# Reshaping a minibinder against a serine-type D-Ala-D-Ala carboxypeptidase

The target is a serine-type D-Ala-D-Ala carboxypeptidase.

Target sequence: MADRRLQYADEITLARIELMHPKIREEVREIYLQINTALPKGVRLRLSQTLRTFKEQDELFNKRPKVTNAKGGQSIHNYGLAFDIVILYDKDSNGSFETASWALDINFMKVVNFFKSKGWTWGGDWKSFKDYPHFEKTFGNTWQSLIVKKSAKDSNGNYYVIL

Starting binder sequence: MRRADIELEPASPEDPDEVIVRARVTLPDGSVRHLEGPADHSTRSVTPPPSEEGDLEFAIDLAMAARRVIRQHFREHGFQPTARIKAEV

This is the structural model for those sequences.
């Protein structure tokens, strides 16, 4: 593909996007390529997490000190409908993105506003228990409605709930 | 084994609901890094020493783990400005 935005893309993020639900996977890829390319030189968007498996969620649930109340299936991440962001910086202009930041600076908020303009829910807008890196698009579902849905297999062999 | 000590403290006396996270991370080579940021962003940024690409992802994973611990603590207790929390990655 001769998409010139790919030369600026973060390969780890592109791989993580492919793990997401097939209903939103192409949308997230396109939004990512648009906003990442629009960030200034030396600034790069990374999705620090997308899909979190039921097993991974149970492992988090069992960690001490406690990190979550959610068991496997009780997080929107478990359905590939959520992702977290981090902004990467090449502070010394050497071509290496060595700094990761969650500060709510102009670049972070540019990413936030762009995803929100595309209909994504930002965890920073929640009235309580804010989650500033977090974005989700649930199509009117909660984890309770998602966990009882039937699953199908995508062309890559990955299971997903039928929305 | 990678280890982190996590501290919570108020960002200022005037805003006890804003809490600073400090994490001290011991890397496999024995060196120590300090991460600091508001509690609703477990850290503001991480910059590992010049090293292989894996060190950045380790630092990101550790910062996100610290963030999870802090957010869960606040969910359960409101905020805890002086608690020490240890985490392993």
């Amino acid at each position: 593909m001769a998409d010139r935005r790919l030369q600026y893309a973060d390969e780890i993020t592109l791989a993580r996007i492919e793990l997401m639900h097939p209903k939103i996977r192409e949308e997230v890829r396109e939004i990512y390529l648009q906003i990442n390319t629009a960030l200034p030189k030396g600034v790069r968007l990374r999705l620090s997490q997308t899909l979190r498996t039921f097993k991974e969620q149970d492992e988090l649930f069992n960690k001490r000190p406690k990190v979550t109340n959610a068991k496997g299936g009780q997080s929107i991440h478990n359905y590939g409908l959520a992702f977290d962001i981090v902004i990467l910086y090449d502070k010394d202009s050497n071509g290496s993105f060595e700094t990761a930041s969650w500060a709510l600076d102009i670049n972070f908020m540019k990413v936030v506003n762009f995803f929100k303009s595309k209909g994504w829910t930002w965890g920073g807008d929640w009235k309580s228990f804010k989650d500033y890196p977090h974005f989700e698009k649930t199509f009117g579902n909660t984890w309770q409605s998602l966990i009882v849905k039937k699953s199908a297999k995508d062309s890559n062999g990955n299971y997903y709930v039928i929305l | 084994m990678r280890r982190a000590d996590i501290e919570l403290e108020p960002a200022s006396p005037e805003d006890p609901d804003e809490v600073i996270v400090r994490a001290r991370v011991t890397l496999p080579d024995g060196s120590v890094r300090h991460l600091e940021g508001p509690a609703d962003h477990s850290t503001r940024s991480v910059t590992p020493p010049p090293s292989e690409e894996g060190d950045l992802e380790f630092a990101i994973d550790l910062a996100m783990a610290a963030r999870r611990v802090i957010r869960q603590h606040f969910r359960e207790h409101g905020f805890q400005p002086t608690a020490r929390i240890k985490a392993e990655v």

All structures and binding effects described here are computed predictions, which only experiments could confirm.

## 1. Leu56Met/Glu76Leu

What does Leu56Met/Glu76Leu do in the binder's helix? The mutant is predicted to bind worse, so the starting design remains the parent sequence. Leu56 originally rests against target Leu88, and Glu76 forms a salt bridge with target Lys66. The mutant cannot be placed reliably on the target, so losing that charge pair is only a possible cause.

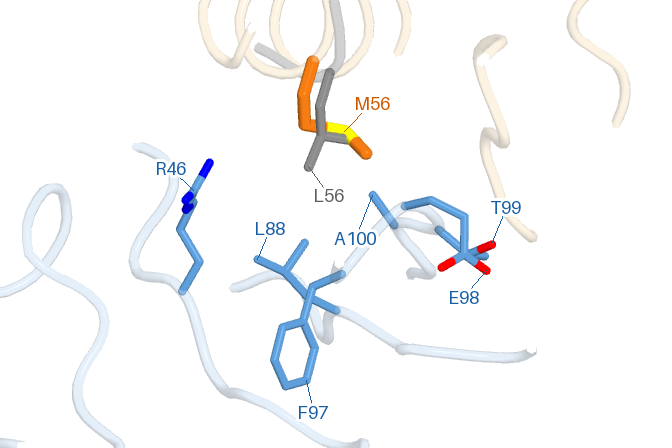
Leu56Met near target Leu88 and Glu98, with the old side chain gray, the new one orange and target residues blue. Here and below, any dashes link polar atoms that lie close in one sampled model; the text follows the consensus of the predictions, so the two can differ.

## 2. Pro48Val/Pro49Ser

What happens when Pro48Val/Pro49Ser replaces adjacent prolines in the binder's fourth strand? Predicted affinity rises sharply, and both substitutions enter the parent sequence. Val48 settles against target Glu98, which Pro48 only grazed, and Ser49 brushes it too. Farther away, binder Glu88 gains a backbone hydrogen bond with target Arg64. Proline restricts the backbone and lacks an amide hydrogen, so the pair may free the strand to fit better.

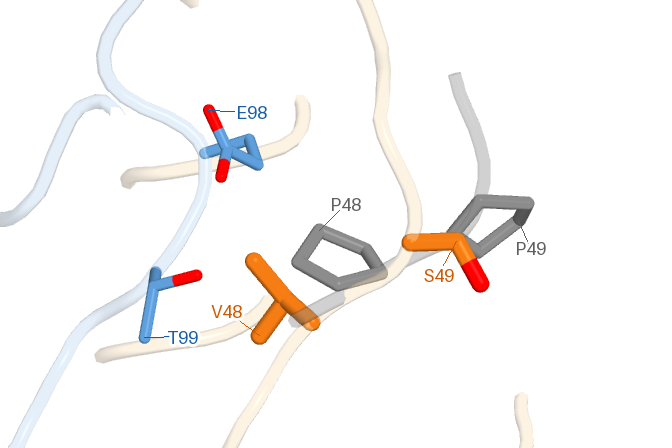
Pro48Val/Pro49Ser beside target Glu98 and Thr99.

## 3. Met64His/Arg68Val/Arg71Asn

How does the helix respond to Met64His/Arg68Val/Arg71Asn? The result is a predicted loss. Position 64 shifts from target Ser48 to Trp102. Val68 still meets target Val67 but gives up Gln49 and Leu60, while Asn71 loses the arginine's hydrogen bonds to the target backbone at Phe129 and Lys130. The shorter side chains may lack the necessary reach.

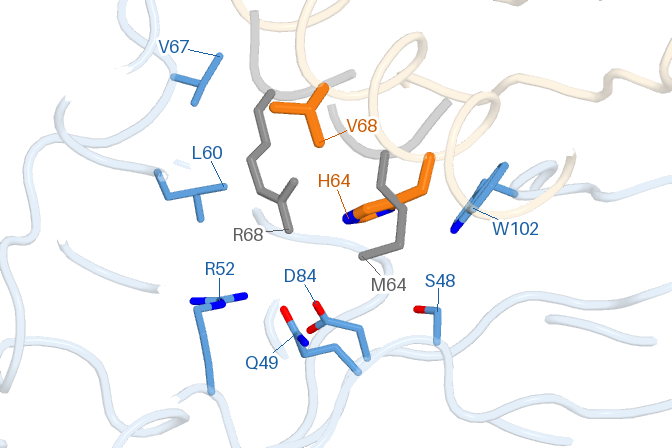
Arg68Val and Met64His with target Gln49, Leu60, Val67 and Trp102.

## 4. Ile60Gln/Arg75Asp

What should we expect from Ile60Gln/Arg75Asp? Predicted affinity falls steeply. In the parent sequence, Ile60 lies against target Ala100 and Trp102, and Arg75 against target Phe129. No dependable bound structure emerges for the mutant, but an amide and a short acid plausibly suit these nonpolar partners poorly.

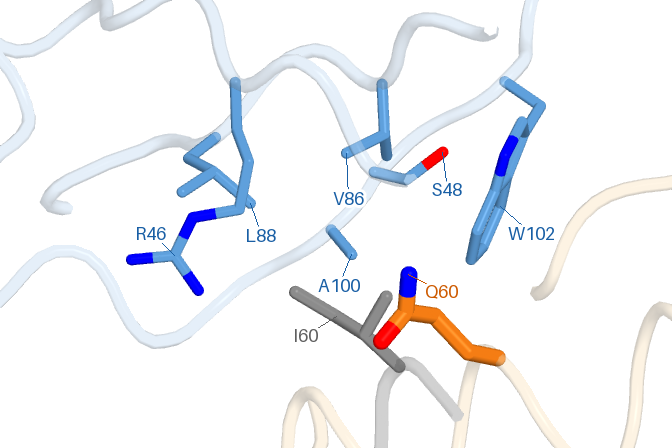
Ile60Gln among target Leu88, Ala100 and Trp102.

## 5. Val46Arg/Val48Glu/Lys86Glu

How does altering the strands' charges with Val46Arg/Val48Glu/Lys86Glu turn out? It is predicted to be severely damaging. The binder shifts, losing the backbone hydrogen bond from position 46 to target Ala100, and none of the new residues holds a stable contact. Repulsion between binder Glu48 and target Glu98 may contribute.

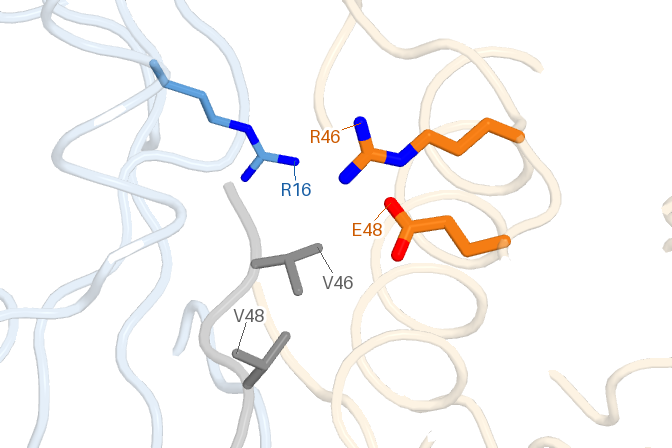
Val46Arg/Val48Glu with target Arg16, the old binder overlaid on the new pose.

## 6. Val48Glu/Gln72Asn/Ala87Val

And Val48Glu in different company, as Val48Glu/Gln72Asn/Ala87Val? This mutant is predicted to bind much worse. Asn72 retains target Lys66 and Val67, but position 48 leaves target Glu98, position 87 leaves target Pro65, and binder Glu88 loses its hydrogen bonds to target Arg64. Suspicion again falls on the acid at 48, though neither mutant isolates it.

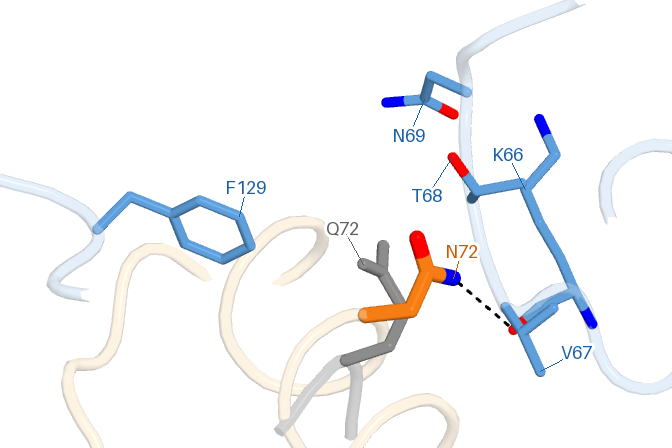
Gln72Asn beside target Lys66 and Val67.

## 7. Val69Lys/Arg75Phe

Which way does Val69Lys/Arg75Phe move the design? Predicted affinity decreases. Lys69 keeps target Val67 and adds Pro65, while Phe75 meets target Phe129 as the arginine did. These local contacts do not explain the loss. The cost may lie elsewhere, as in binder Arg68 parting from target Val67.

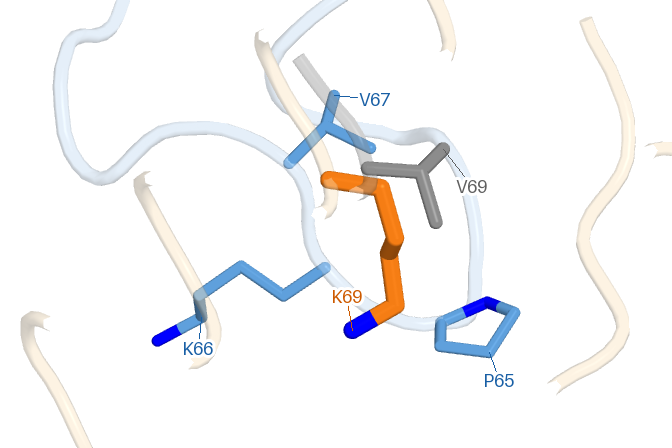
Val69Lys next to target Pro65, Lys66 and Val67.

## 8. Thr43Ile/Met64Ser/Arg67Ile/Arg68Val

What follows from Thr43Ile/Met64Ser/Arg67Ile/Arg68Val? A large predicted loss follows, with no trustworthy placement of the binder. In the parent sequence, Arg67 pairs with target Asp131, Arg68 hydrogen-bonds to target Gln49, and Met64 touches target Ser48, while Thr43 has no regular partner. Shortening those long helix side chains together probably removes too much contact surface.

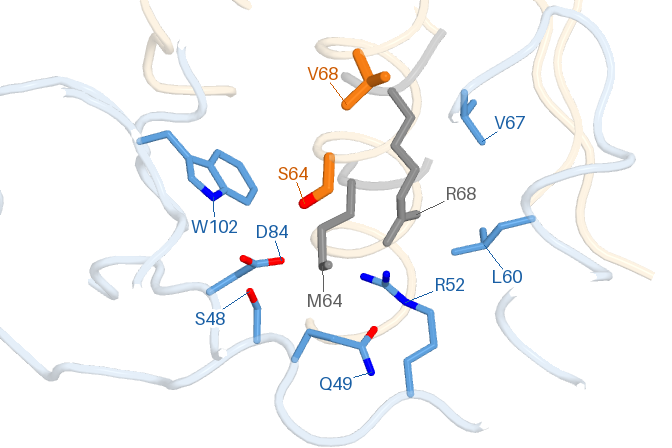
Arg68Val and Met64Ser with target Ser48, Gln49, Leu60 and Val67.

## 9. His41Leu/Ser45Thr/Val46Met/Arg67Gln

How does His41Leu/Ser45Thr/Val46Met/Arg67Gln compare? It is predicted to bind better and becomes the parent sequence. The contacts converge on target Trp102: Thr45 moves there from target Ser101, the backbone bond of position 46 moves there from target Ala100, and Gln67 leans on it in place of the salt bridge to target Asp131. Leu41 has no lasting contact. The strand seems to pair in a new register, which may outweigh the lost bridge, but no single substitution can claim the gain.

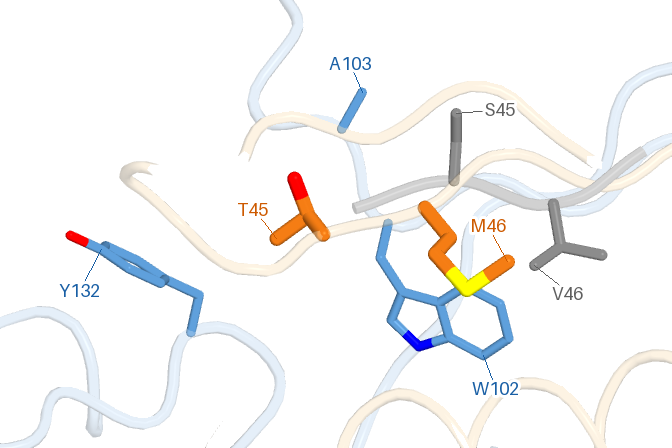
Val46Met and Ser45Thr with target Trp102, Ala103 and Tyr132, the old binder overlaid on the new pose.

## 10. Val69Ile/Glu88Met

What does the more hydrophobic Val69Ile/Glu88Met do? Predicted affinity falls. Ile69 meets target Val67 more fully, and Met88 preserves backbone pairing with target Arg64. Methionine, however, loses glutamate's additional hydrogen bond to that residue's backbone, which may cost more than the added packing repays.

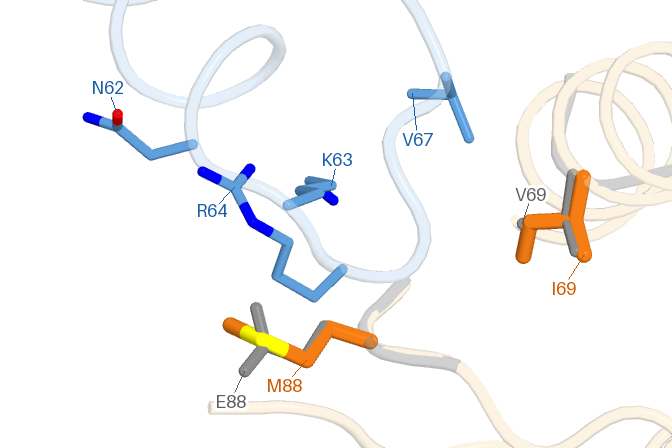
Glu88Met and Val69Ile near target Lys63, Arg64 and Val67.

## 11. Glu53Asp/Ile60Phe/Glu88Asp

What about shorter acids and a new ring, in Glu53Asp/Ile60Phe/Glu88Asp? The combination is predicted to be damaging. Asp88 keeps the glutamate's contacts, and Asp53 loses only a glancing touch on target Ser96. Phe60 trades target Trp102 for Arg46, and binder Glu57 loses its salt bridge to target Arg16, suggesting that the ring disturbs its neighborhood.

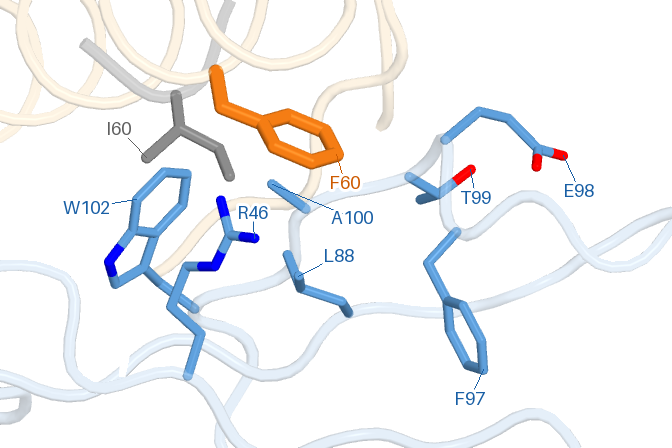
Ile60Phe among target Arg46, Ala100 and Trp102.

## 12. Ala63Gln/Val69Ser

How much does Ala63Gln/Val69Ser matter? Predicted affinity decreases greatly. Position 63 still touches target Trp102 and position 69 still skims target Val67, which hardly accounts for so large an effect. Binder Met64 does lose target Trp102, so the larger glutamine may crowd a spot where alanine fits.

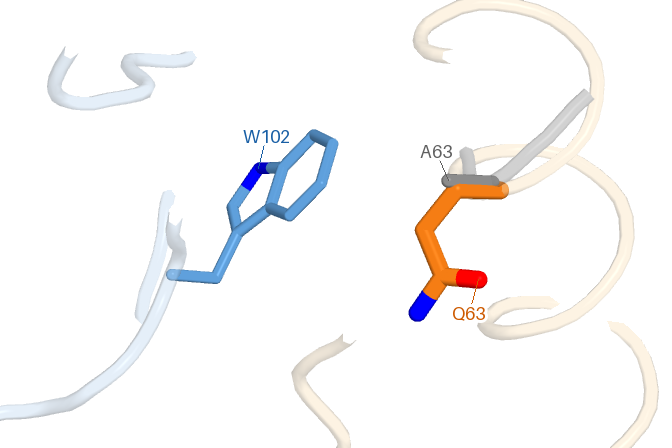
Ala63Gln beside target Trp102.

## 13. Arg68Phe/Val69Trp/Arg71Asn

Where does Arg68Phe/Val69Trp/Arg71Asn lead? It is predicted to be tolerated, with about the same affinity, and the parent sequence stays. Phe68 keeps target Leu60 and Val67, shedding both a hydrogen bond to target Gln49 and a likely repulsion from target Arg52. Asn71 touches target Phe129 without the former backbone bonds, and Trp69 makes only faint contact. Gains and losses may cancel.

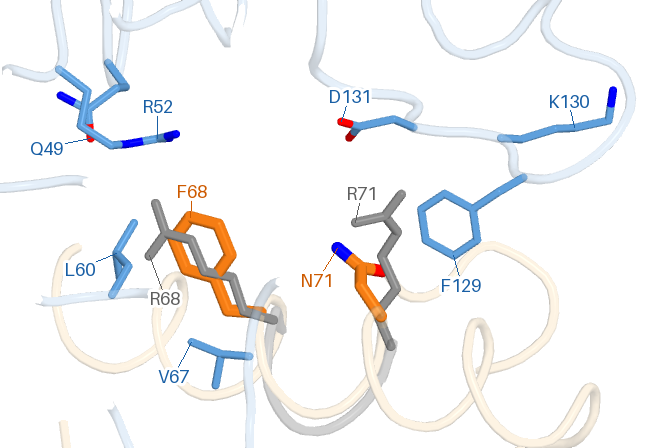
Arg68Phe/Arg71Asn with target Arg52, Leu60, Val67 and Phe129.

## 14. Val48Tyr/Glu57Arg/Arg68Gln/Glu88Asp

What comes of Val48Tyr/Glu57Arg/Arg68Gln/Glu88Asp? The mutant is predicted to bind far worse and sits differently on the target. Tyr48 exchanges backbone pairing with target Ala100 for contact with Trp102, and the other substituted positions disengage. Glu57 had formed salt bridges with target Arg16 and Arg46, so reversing its charge is a likely contributor.

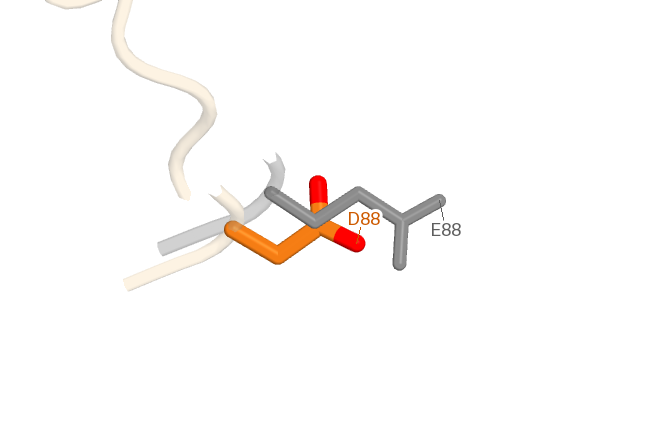
Glu88Asp, with the old binder overlaid on the new pose.

## 15. Thr43Trp/Gln67Ile/Gln72Glu/Val89Glu

How does Thr43Trp/Gln67Ile/Gln72Glu/Val89Glu fare? It brings a large predicted loss. Trp43 gives up threonine's place against target Leu104 and Tyr132, Ile67 leaves target Trp102, and Glu89 loses a hydrogen bond to target Lys63, although Glu72 adds target Lys66. Binder Thr45 and Met46 also release target Trp102, which suggests disrupted strand pairing.

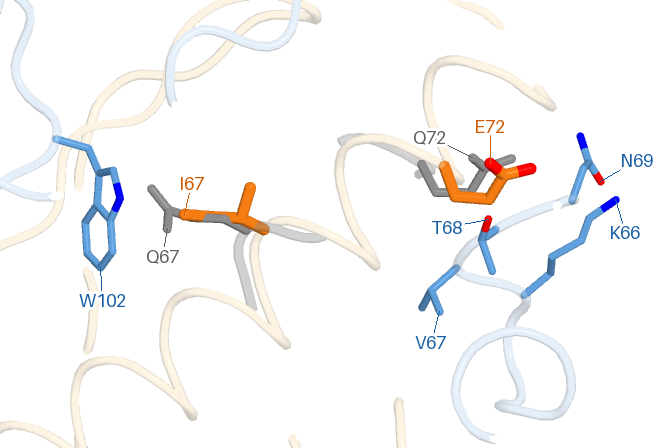
Gln72Glu and Gln67Ile with target Lys66, Val67 and Trp102.

## 16. Pro50Lys/Leu56Tyr

What is the effect of Pro50Lys/Leu56Tyr? Predicted affinity falls a long way. Lys50 meets target Glu98 more closely than proline did, and Tyr56 leaves target Leu88 for Phe97, hydrogen-bonding to its backbone. Yet binder Thr43, Glu57 and Glu88 all lose some packing, so the new local fit may come at the expense of the wider interface.

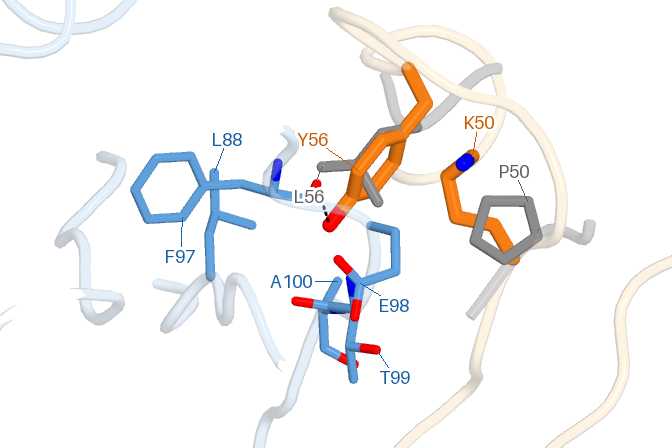
Leu56Tyr and Pro50Lys near target Leu88, Phe97 and Glu98.

## 17. Leu27Tyr/Pro50Arg/Gln72Arg

What happens with Leu27Tyr/Pro50Arg/Gln72Arg? The substitutions are predicted to be advantageous together and are kept. Where proline only grazed target Glu98, Arg50 lies against it, pairs with its backbone and hydrogen-bonds to target Ser96. Arg72 holds target Val67 and adds Lys66, while Tyr27 has no consistent target partner. Longer strand pairing is a plausible explanation, though its share is not isolated.

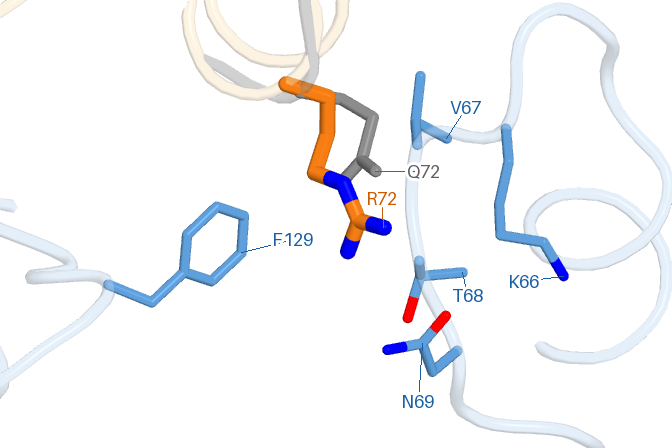
Gln72Arg beside target Lys66 and Val67.

## What the predictions favor

That last mutant is the best design overall and is predicted to bind far better than the start. It carries Pro48Val/Pro49Ser, His41Leu/Ser45Thr/Val46Met/Arg67Gln and Leu27Tyr/Pro50Arg/Gln72Arg.

Final binder sequence: MRRADIELEPASPEDPDEVIVRARVTYPDGSVRHLEGPADLSTRTMTVSRSEEGDLEFAIDLAMAAQRVIRRHFREHGFQPTARIKAEV

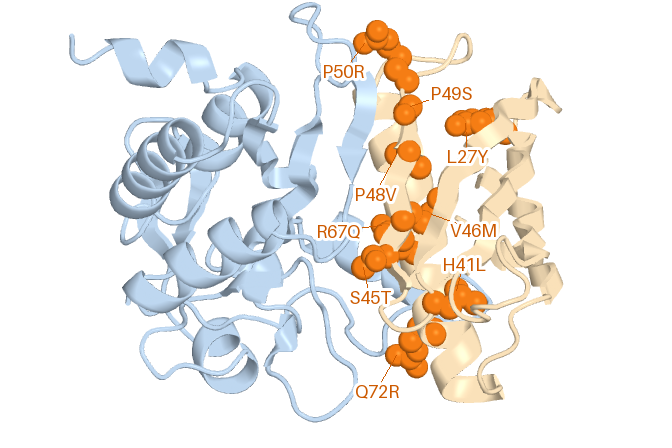
The whole final complex, with the target pale blue, the binder pale orange and side chains that differ from the start as orange spheres.

The predictions favor a proline-free stretch whose backbone at binder positions 46, 48 and 50 pairs with target Trp102, Ala100 and Glu98. Between them, the small hydroxyl-bearing Thr47 and Ser49 hydrogen-bond to target Ser101 and Thr99. Target Trp102 is the hub, surrounded by binder Thr45, Ile60, Ala63, Met64 and Gln67, with a branched hydrophobic residue apparently preferred at 60 and a small one at 63.

Along the binder's helix, the favored pattern is leucine at 56, an acid at 57 facing target Arg16 and Arg46, and long side chains at 68, 71, 72 and 75 reaching the target loops around Val67 and Phe129. An acid at binder position 88 holds the backbone of target Arg64.

The predictions argue against an acid at binder position 48, a positive charge at 57, a polar or aromatic residue at 60, extra bulk at 43, 56 or 63, and valine at 68. Each warning comes from combined substitutions, so it is an inference about what this surface prefers.